# Binder notebook: Ribosomal RNA large subunit methyltransferase H from Saprospiraceae bacterium

Target sequence (possibly one domain of the protein): MAFALWAIGKQKFEYLDQGIEAFSQRIRHYYRFDYQVFQQIKYRSKNLPDQIKSDEWQVIESNLKPQDLLILLDERGKEFTSVGFAEWIEKSLSTHPGKRMVFVIGGAFGFAPEAYARADQRLSLSRMTYSHLLARLIFIEQLYRACTIIRGESYHNE

Starting minibinder, the first template: NKLKRIIENIKQDIKLLAILIKILKFHIKENPDDKGAKAILEDYIERLKIKIRLLKEAIEEDKKEQ

The two are predicted to dock like this:
Amino acid sequence: MAFALWAIGKQKFEYLDQGIEAFSQRIRHYYRFDYQVFQQIKYRSKNLPDQIKSDEWQVIESNLKPQDLLILLDERGKEFTSVGFAEWIEKSLSTHPGKRMVFVIGGAFGFAPEAYARADQRLSLSRMTYSHLLARLIFIEQLYRACTIIRGESYHNE
Amino acid sequence: NKLKRIIENIKQDIKLLAILIKILKFHIKENPDDKGAKAILEDYIERLKIKIRLLKEAIEEDKKEQ
């Protein structure tokens, strides 16, 4: 089984990237895992938000395979407890054997309508306000936590 | 043996939480208005405290079995 975390935005954040790599290596003990950041499209005053979202979707779509399960990280998406997220992942893996689960953090304007039409699920990390940069680190820690719950390991402590 | 494995797993968990806490502290220093980050940091610090307590308990139990 395989997971991916894709983000649109700035590609290098030295302090965040160290944490992301640490948790990526831990996830890779259990599953194949792909972390990619796609270059933020340069925004000018004349660019419309809808065109920017459409262009960002084209980059995401070009990297998707037809059998991928696409999950958008969206503030209006479904919220899970850590146990609930682990259960949902485990069910998804069982129901769709051999498919890759691709989690996407969008750019500053969110997602194009085509992204929502293609998506298999929308996920919300939290109602708390924090930067989109932290969303990458917090998500990857939560994914690792779900992996440990699925495997019956102690990281998650109740 | 099972107990020694539990101790090593807890030590690894502590290392991961410490990495997160270090990064969040640096992020908050660079972004002091990010109140969501402060709440997340407090949660991870509490989780670290729990792991340290569990480690101490596991080490004491291992001593009794030796």

All structures and binding effects in this document are computed predictions; none has been measured.

## 1. L16N + L54W

L16N + L54W on the binder: predicted binding is down sharply vs. the template, which stays unchanged. Leu16, on helix 1, nestles among the target's Phe23, Arg26 and Tyr144. Asn16 keeps the first two neighbors but loses Tyr144. On helix 2, Leu54 only grazes the target's Asn157, and Trp54 finds no lasting partner at all. The binder's Asp34 also comes away from the target's Tyr130. A likely factor is polarity: asparagine is a poor replacement for leucine beside aromatic rings. The pair is not separated, though, so the tryptophan may share the blame.

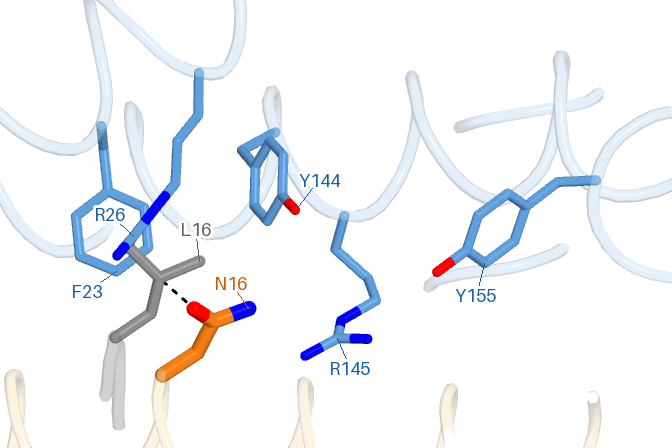
L16N on the binder, with the old side chain gray, the new one orange and the target's residues, including Phe23, Arg26 and Tyr144, blue. Throughout, dashed lines are the polar contacts of just the one model drawn; the text counts only contacts that most of the models share.

## 2. L24Y + G36A

What L24Y + G36A does to binding, by prediction, is weaken it, so the template is kept. Leu24 on helix 1 lies against the target's Leu134; Tyr24 reaches Leu137 as well. Gly36, at the start of helix 2, shares a backbone-to-backbone hydrogen bond with the target's Thr129. Ala36 gives that up and touches Met128 and Tyr130 instead. The whole binder shifts, and Leu16 loses Tyr144 while Asp13 swaps Tyr155 for a salt bridge with Arg26. The lost backbone bond may contribute, but the shift makes any single cause uncertain.

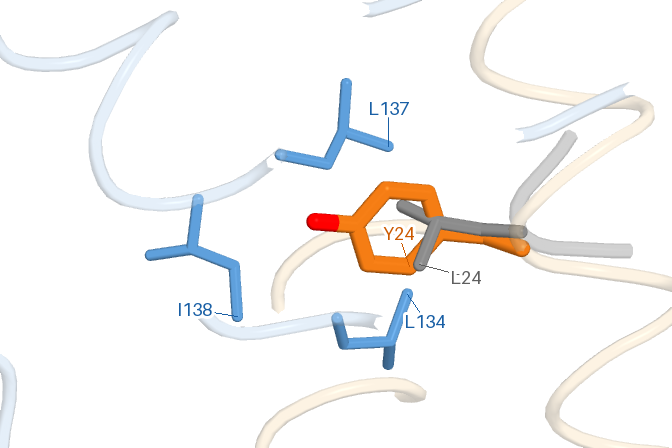
L24Y on the binder, near the target's Leu134, Leu137 and Ile138.

## 3. L20F + G36S

For this binder, L20F + G36S is predicted to hinder binding, and by a large margin; the template carries on as before. Leu20, on helix 1, touches the target's Phe23, Leu137 and Glu141. Phe20 keeps all of these and adds Ile138. At the start of helix 2, Ser36 replaces glycine's backbone bond with one from its own side chain to the backbone of Thr129, and it also meets Tyr130. Asp34 loses its contact with Tyr130. On paper the interface looks well preserved, so the contacts do not explain the size of the drop.

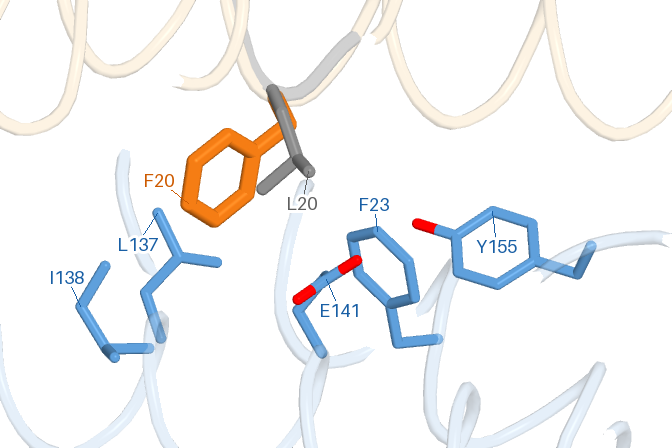
L20F on the binder, near the target's Phe23, Leu137, Ile138 and Glu141.

## 4. H27I + G36L

H27I + G36L on the binder: predicted binding is down sharply vs. the template, which remains in place. His27, near the end of helix 1, hydrogen-bonds to the target's Tyr15 and also rests against Leu134. Gly36 holds its backbone bond to Thr129. With both substitutions in place, the model no longer settles on a trustworthy arrangement, so there are no new contacts to read. Isoleucine's side chain cannot hydrogen-bond, which may matter at position 27, but the leucine at 36 is an equally open suspect.

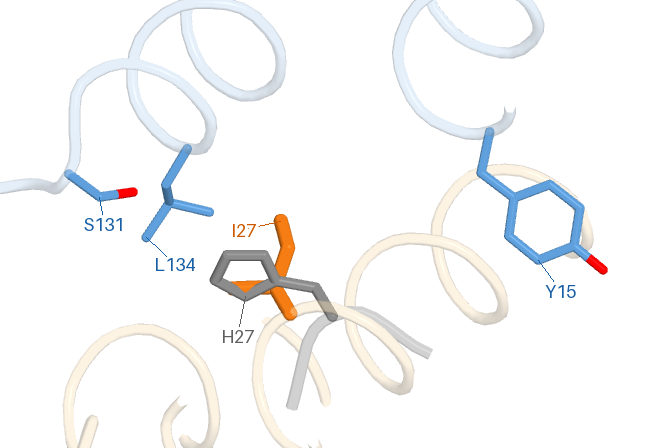
H27I on the binder, near the target's Tyr15, Ser131 and Leu134.

## 5. A37L + L54I

What A37L + L54I does to binding, by prediction, is weaken it greatly, and the template is retained. Ala37, early in helix 2, just brushes the target's Tyr130 and Leu134. Leu54, farther along the same helix, has only a light touch on Asn157. Again the model gives no reliable placement for the changed binder. Leucine is considerably larger than alanine, so crowding at position 37 is a reasonable guess, though no contact confirms it and the two substitutions are not tested apart.

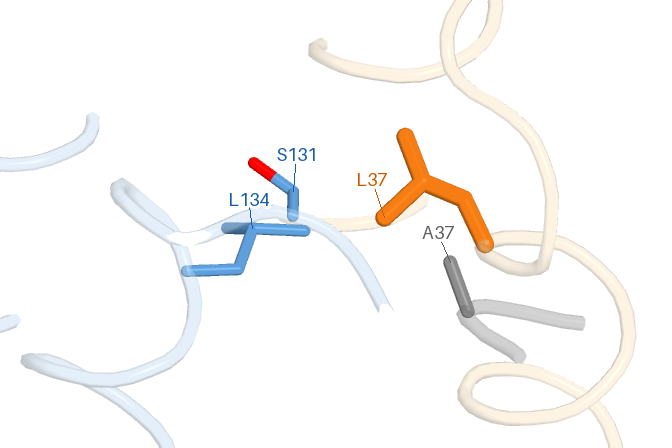
A37L on the binder, near the target's Ser131 and Leu134.

## 6. Q12I + D13A

For this binder, Q12I + D13A is predicted to be binding-neutral, and the template is not replaced. Both positions are on helix 1. Gln12 lies along the target's Arg26, and Ile12 does the same. Asp13 touches the target's Tyr155, and so does the much smaller Ala13. With the same partners kept on both sides of the exchange, a flat result is unsurprising: neither original side chain appears to rely on its polar group here.

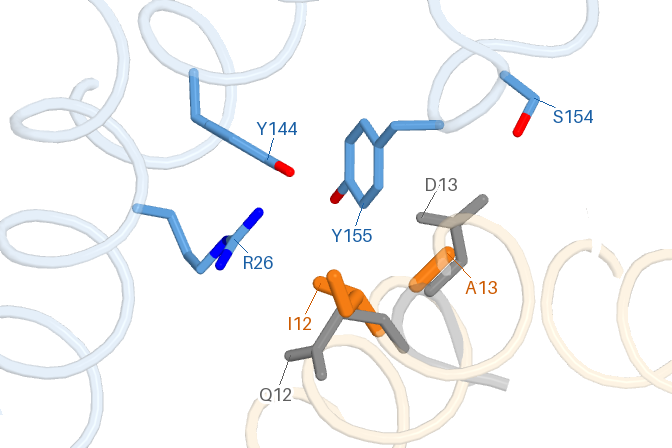
Q12I and D13A on the binder, near the target's Arg26, Tyr144, Ser154 and Tyr155.

## 7. D13T + H27F

D13T + H27F on the binder: predicted binding is down vs. the template, which stands. Thr13 still touches the target's Tyr155. The larger rearrangement is at position 27, where Phe27 leaves Tyr15, and the hydrogen bond with it, for Phe13 and Ser131 while keeping Leu134. Nearby, Lys22 picks up Tyr15 and Ile23 picks up Phe13, but Asp34 loses Tyr130 and Arg47 moves off Arg145. The missing hydrogen bond may be part of the cost, since phenylalanine's side chain cannot form one.

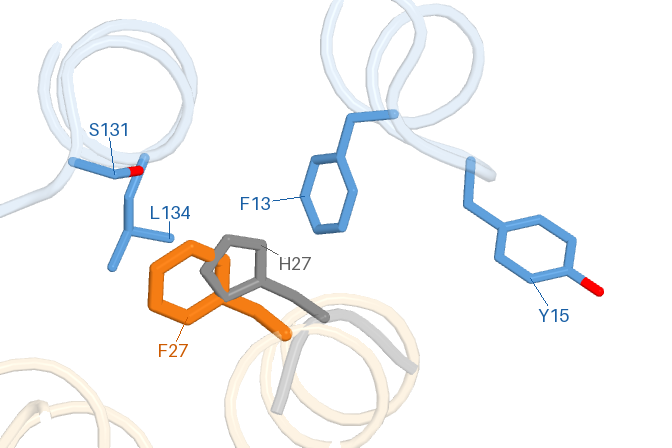
H27F on the binder, near the target's Phe13, Tyr15, Ser131 and Leu134.

## 8. I23S + H27M

What I23S + H27M does to binding, by prediction, is leave it as is, so the template does not change. Ile23 on helix 1 touches the target's Tyr15, Leu16 and Leu137; Ser23 trades them for a hydrogen bond to the backbone of Tyr15. Met27 gives up histidine's bond to Tyr15 and lies on Leu133 and Leu134. Elsewhere, Leu16 and Ile19 gain Ala22, while Gln12 loses Arg26 and Leu24 loses Leu134. Gains and losses may simply offset each other. Losing the His27 bond is evidently not decisive in every combination.

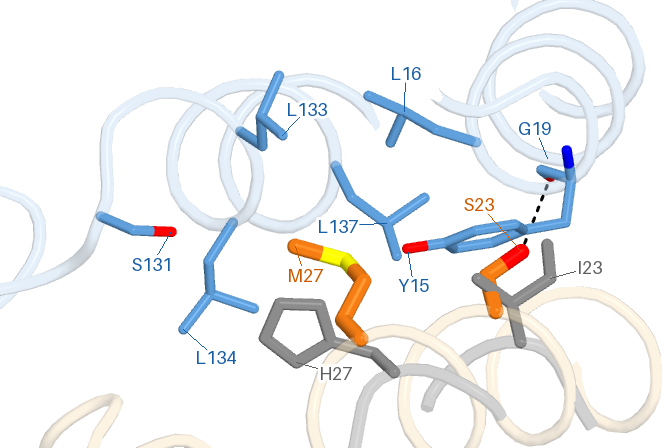
H27M and I23S on the binder, near the target's Tyr15, Leu16, Leu133, Leu134 and Leu137.

## 9. F26Y + L54Q

For this binder, F26Y + L54Q is predicted to be binding-neutral, and the template holds. Phe26, on helix 1, rests against the target's Tyr15, and Tyr26 does likewise: one aromatic ring stands in for another. On helix 2, Gln54 turns a faint touch into a hydrogen bond with the backbone of Asn157. Asp34 gains a bond to Ser131 and Ile50 meets Glu158, while Gln12 loses Arg26 and Leu20 loses Glu141. The new polar contacts bring no predicted net gain, perhaps because of those losses.

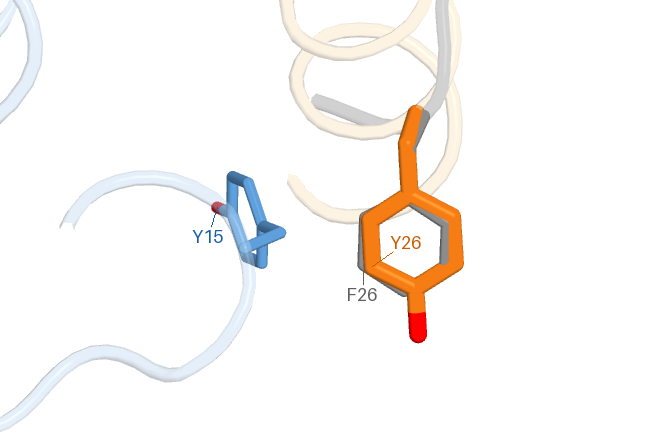
F26Y on the binder, near the target's Tyr15.

## 10. L17Y + A37N

L17Y + A37N on the binder: predicted binding is down sharply vs. the template, which is left alone. Leu17 on helix 1 lightly touches the target's Tyr155, and Ala37 on helix 2 skims Tyr130 and Leu134. Neither contact looks important, yet the model loses any dependable arrangement once both residues change. Each newcomer is bigger than the residue it replaces, so a lack of room is plausible. Round 5 also enlarges position 37 and also fares badly, but always with a partner substitution.

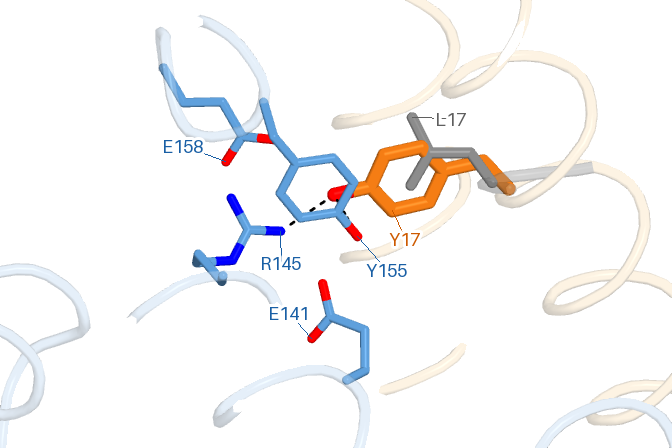
L17Y on the binder, near the target's Glu141, Arg145, Tyr155 and Glu158.

## 11. L24M + L54Q

What L24M + L54Q does to binding, by prediction, is strengthen it, and this design becomes the new template. Met24 keeps leucine's place against the target's Leu134. Gln54 lightly touches Asn157 and Glu158, and Asp13 gains a hydrogen bond to Ser154. In exchange, Leu20 and Tyr44 both lose Glu141. Glutamine may suit these polar neighbors better than leucine, but L54Q was flat beside F26Y in round 9, so the gain cannot be assigned to it alone.

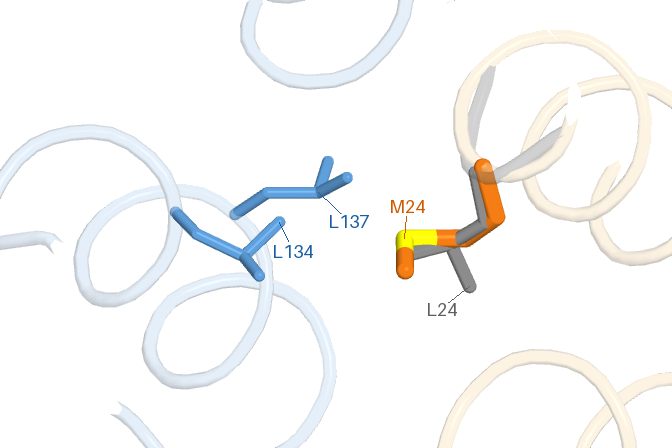
L24M on the binder, near the target's Leu134 and Leu137.

## 12. F26S + Q54P

For this binder, F26S + Q54P is predicted to hinder binding, and the round 11 template is kept. Phe26 lies against the target's Tyr15, whereas Ser26 scarcely reaches it. Pro54 drops glutamine's light touch on Asn157 and Glu158. Leu20 regains Glu141, which does not make up the difference. Serine is small and polar, so it offers little to an aromatic partner; proline, which fits poorly within a helix, could be costly too.

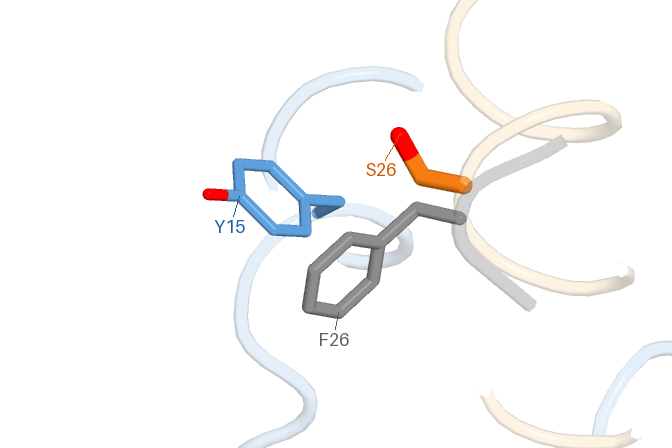
F26S on the binder, near the target's Tyr15.

## 13. Q12T + D33N

Q12T + D33N on the binder: predicted binding is down vs. the template, which goes forward unaltered. On helix 1, Thr12 rests more firmly on the target's Arg26 than Gln12 does. Position 33, in the loop between the helices, has no stable target contact before or after. His27 gains Leu133, and Asp34 exchanges Tyr130 for a hydrogen bond to Ser131. Nothing in these contacts clearly accounts for the loss.

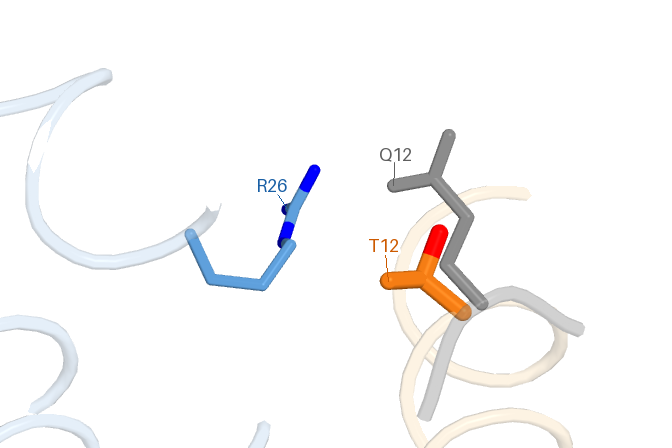
Q12T on the binder, near the target's Arg26.

## 14. I50L + K51L

What I50L + K51L does to binding, by prediction, is weaken it, so the template persists. Both residues are on helix 2. Ile50 touches the target's Glu158, while Leu50 has just a glancing contact with Asn157. Lys51 hydrogen-bonds to the backbone of Ser154 and lies against Tyr155; Leu51 keeps only Tyr155. Asp13 meanwhile leaves Ser154 for Tyr144 and a salt bridge with Arg26. A plausible cost is the lysine's hydrogen bond, which leucine cannot replace.

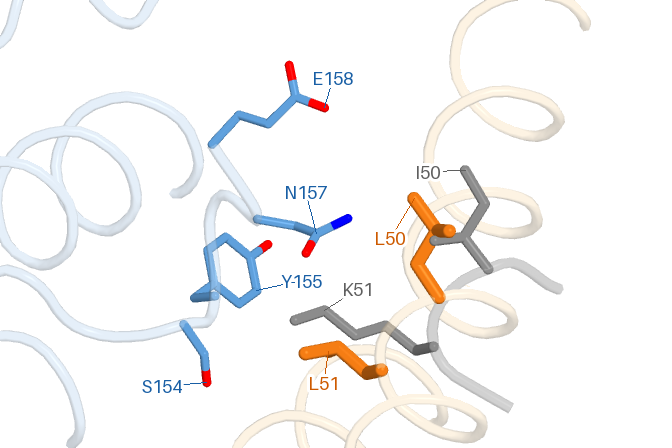
K51L and I50L on the binder, near the target's Ser154, Tyr155, Asn157 and Glu158.

## 15. N9V + R47Y

For this binder, N9V + R47Y is predicted to help binding, and the design becomes the template. Asn9 on helix 1 skims the target's Glu153 and Ser154; Val9 settles against Glu153. On helix 2, Arg47 faces the target's Arg145, like charge near like, and Tyr47 lies against that same arginine instead. The binder shifts, bringing Arg5 into a salt bridge with Glu153 and Ile6 alongside it, while Asp13 loses Ser154 and Tyr155. Relief of the charge repulsion likely contributes, though N9V may share the credit.

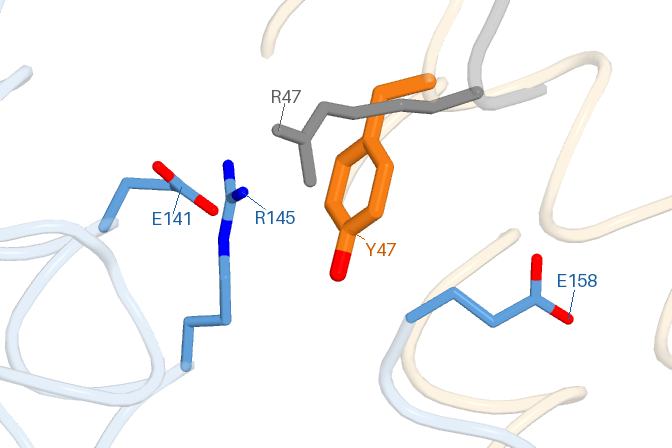
R47Y on the binder, near the target's Glu141, Arg145 and Glu158.

## 16. L3I + D13T

L3I + D13T on the binder: predicted binding is flat vs. the template, which is not replaced. Ile3, near the start of helix 1, makes fuller contact with the target's Tyr155 than Leu3 does. Thr13 keeps both aspartate's hydrogen bond to Tyr144 and its contact with that ring. Val9 gains Thr148, while Asn31 in the loop loses Phe13. The preserved bond suggests that position 13 needs no negative charge to hold Tyr144.

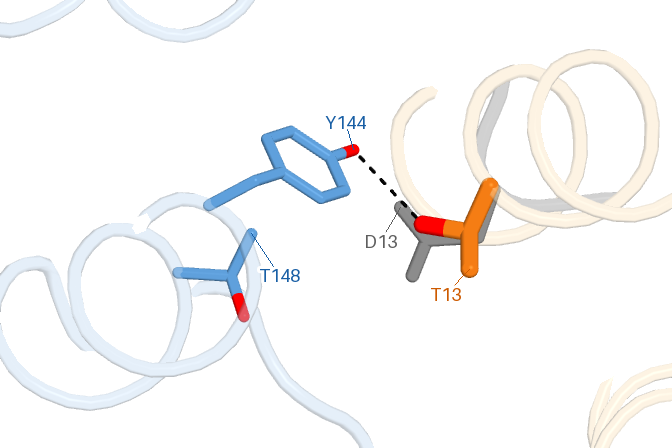
D13T on the binder, near the target's Tyr144 and Thr148.

## The final design

The best design is the round 15 template, which carries N9V, L24M, R47Y and L54Q. It is predicted to bind far better than the starting design, with a confidently modelled interface.

Final binder sequence: NKLKRIIEVIKQDIKLLAILIKIMKFHIKENPDDKGAKAILEDYIEYLKIKIRQLKEAIEEDKKEQ

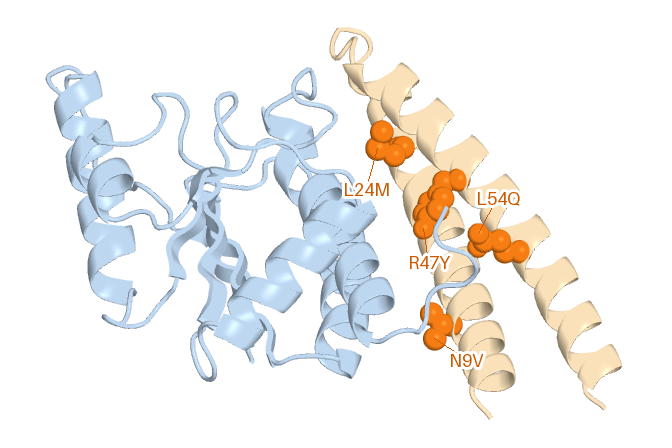
The whole final complex, with the target pale blue, the binder pale orange and the side chains that differ from the start shown as orange spheres.

## What this target wants from a binder

The predictions favor a helix 1 with a greasy face. Leu16, Leu20, Ile23 and Phe26 meet the target's Phe23, Leu137 and Tyr15. Position 16 favors a hydrophobic side chain over asparagine, and position 26 an aromatic one: tyrosine is tolerated, while serine appears in a losing pair. Position 24 accepts leucine or methionine. His27 offers both a hydrogen bond to Tyr15 and contact with Leu134; methionine is tolerated alongside I23S, but phenylalanine and isoleucine appear only in losing pairs.

Charge matters at the edges. Arg5 suits the target's Glu153, whereas position 47, facing Arg145, favors tyrosine over another positive charge. Lys51 appears worth keeping for its hydrogen bond to the target's backbone. Gln54 is part of the best design, while tryptophan, isoleucine and proline there all come in losing pairs.

At the start of helix 2, the predictions favor leaving Gly36 and the small Ala37 alone, as every replacement tried comes with a loss. Position 13 is more forgiving, accepting alanine or threonine in neutral pairs; position 12 accepts isoleucine, but threonine there falls in a losing pair. Since every round changes two residues at once, these lessons are leads to test one substitution at a time.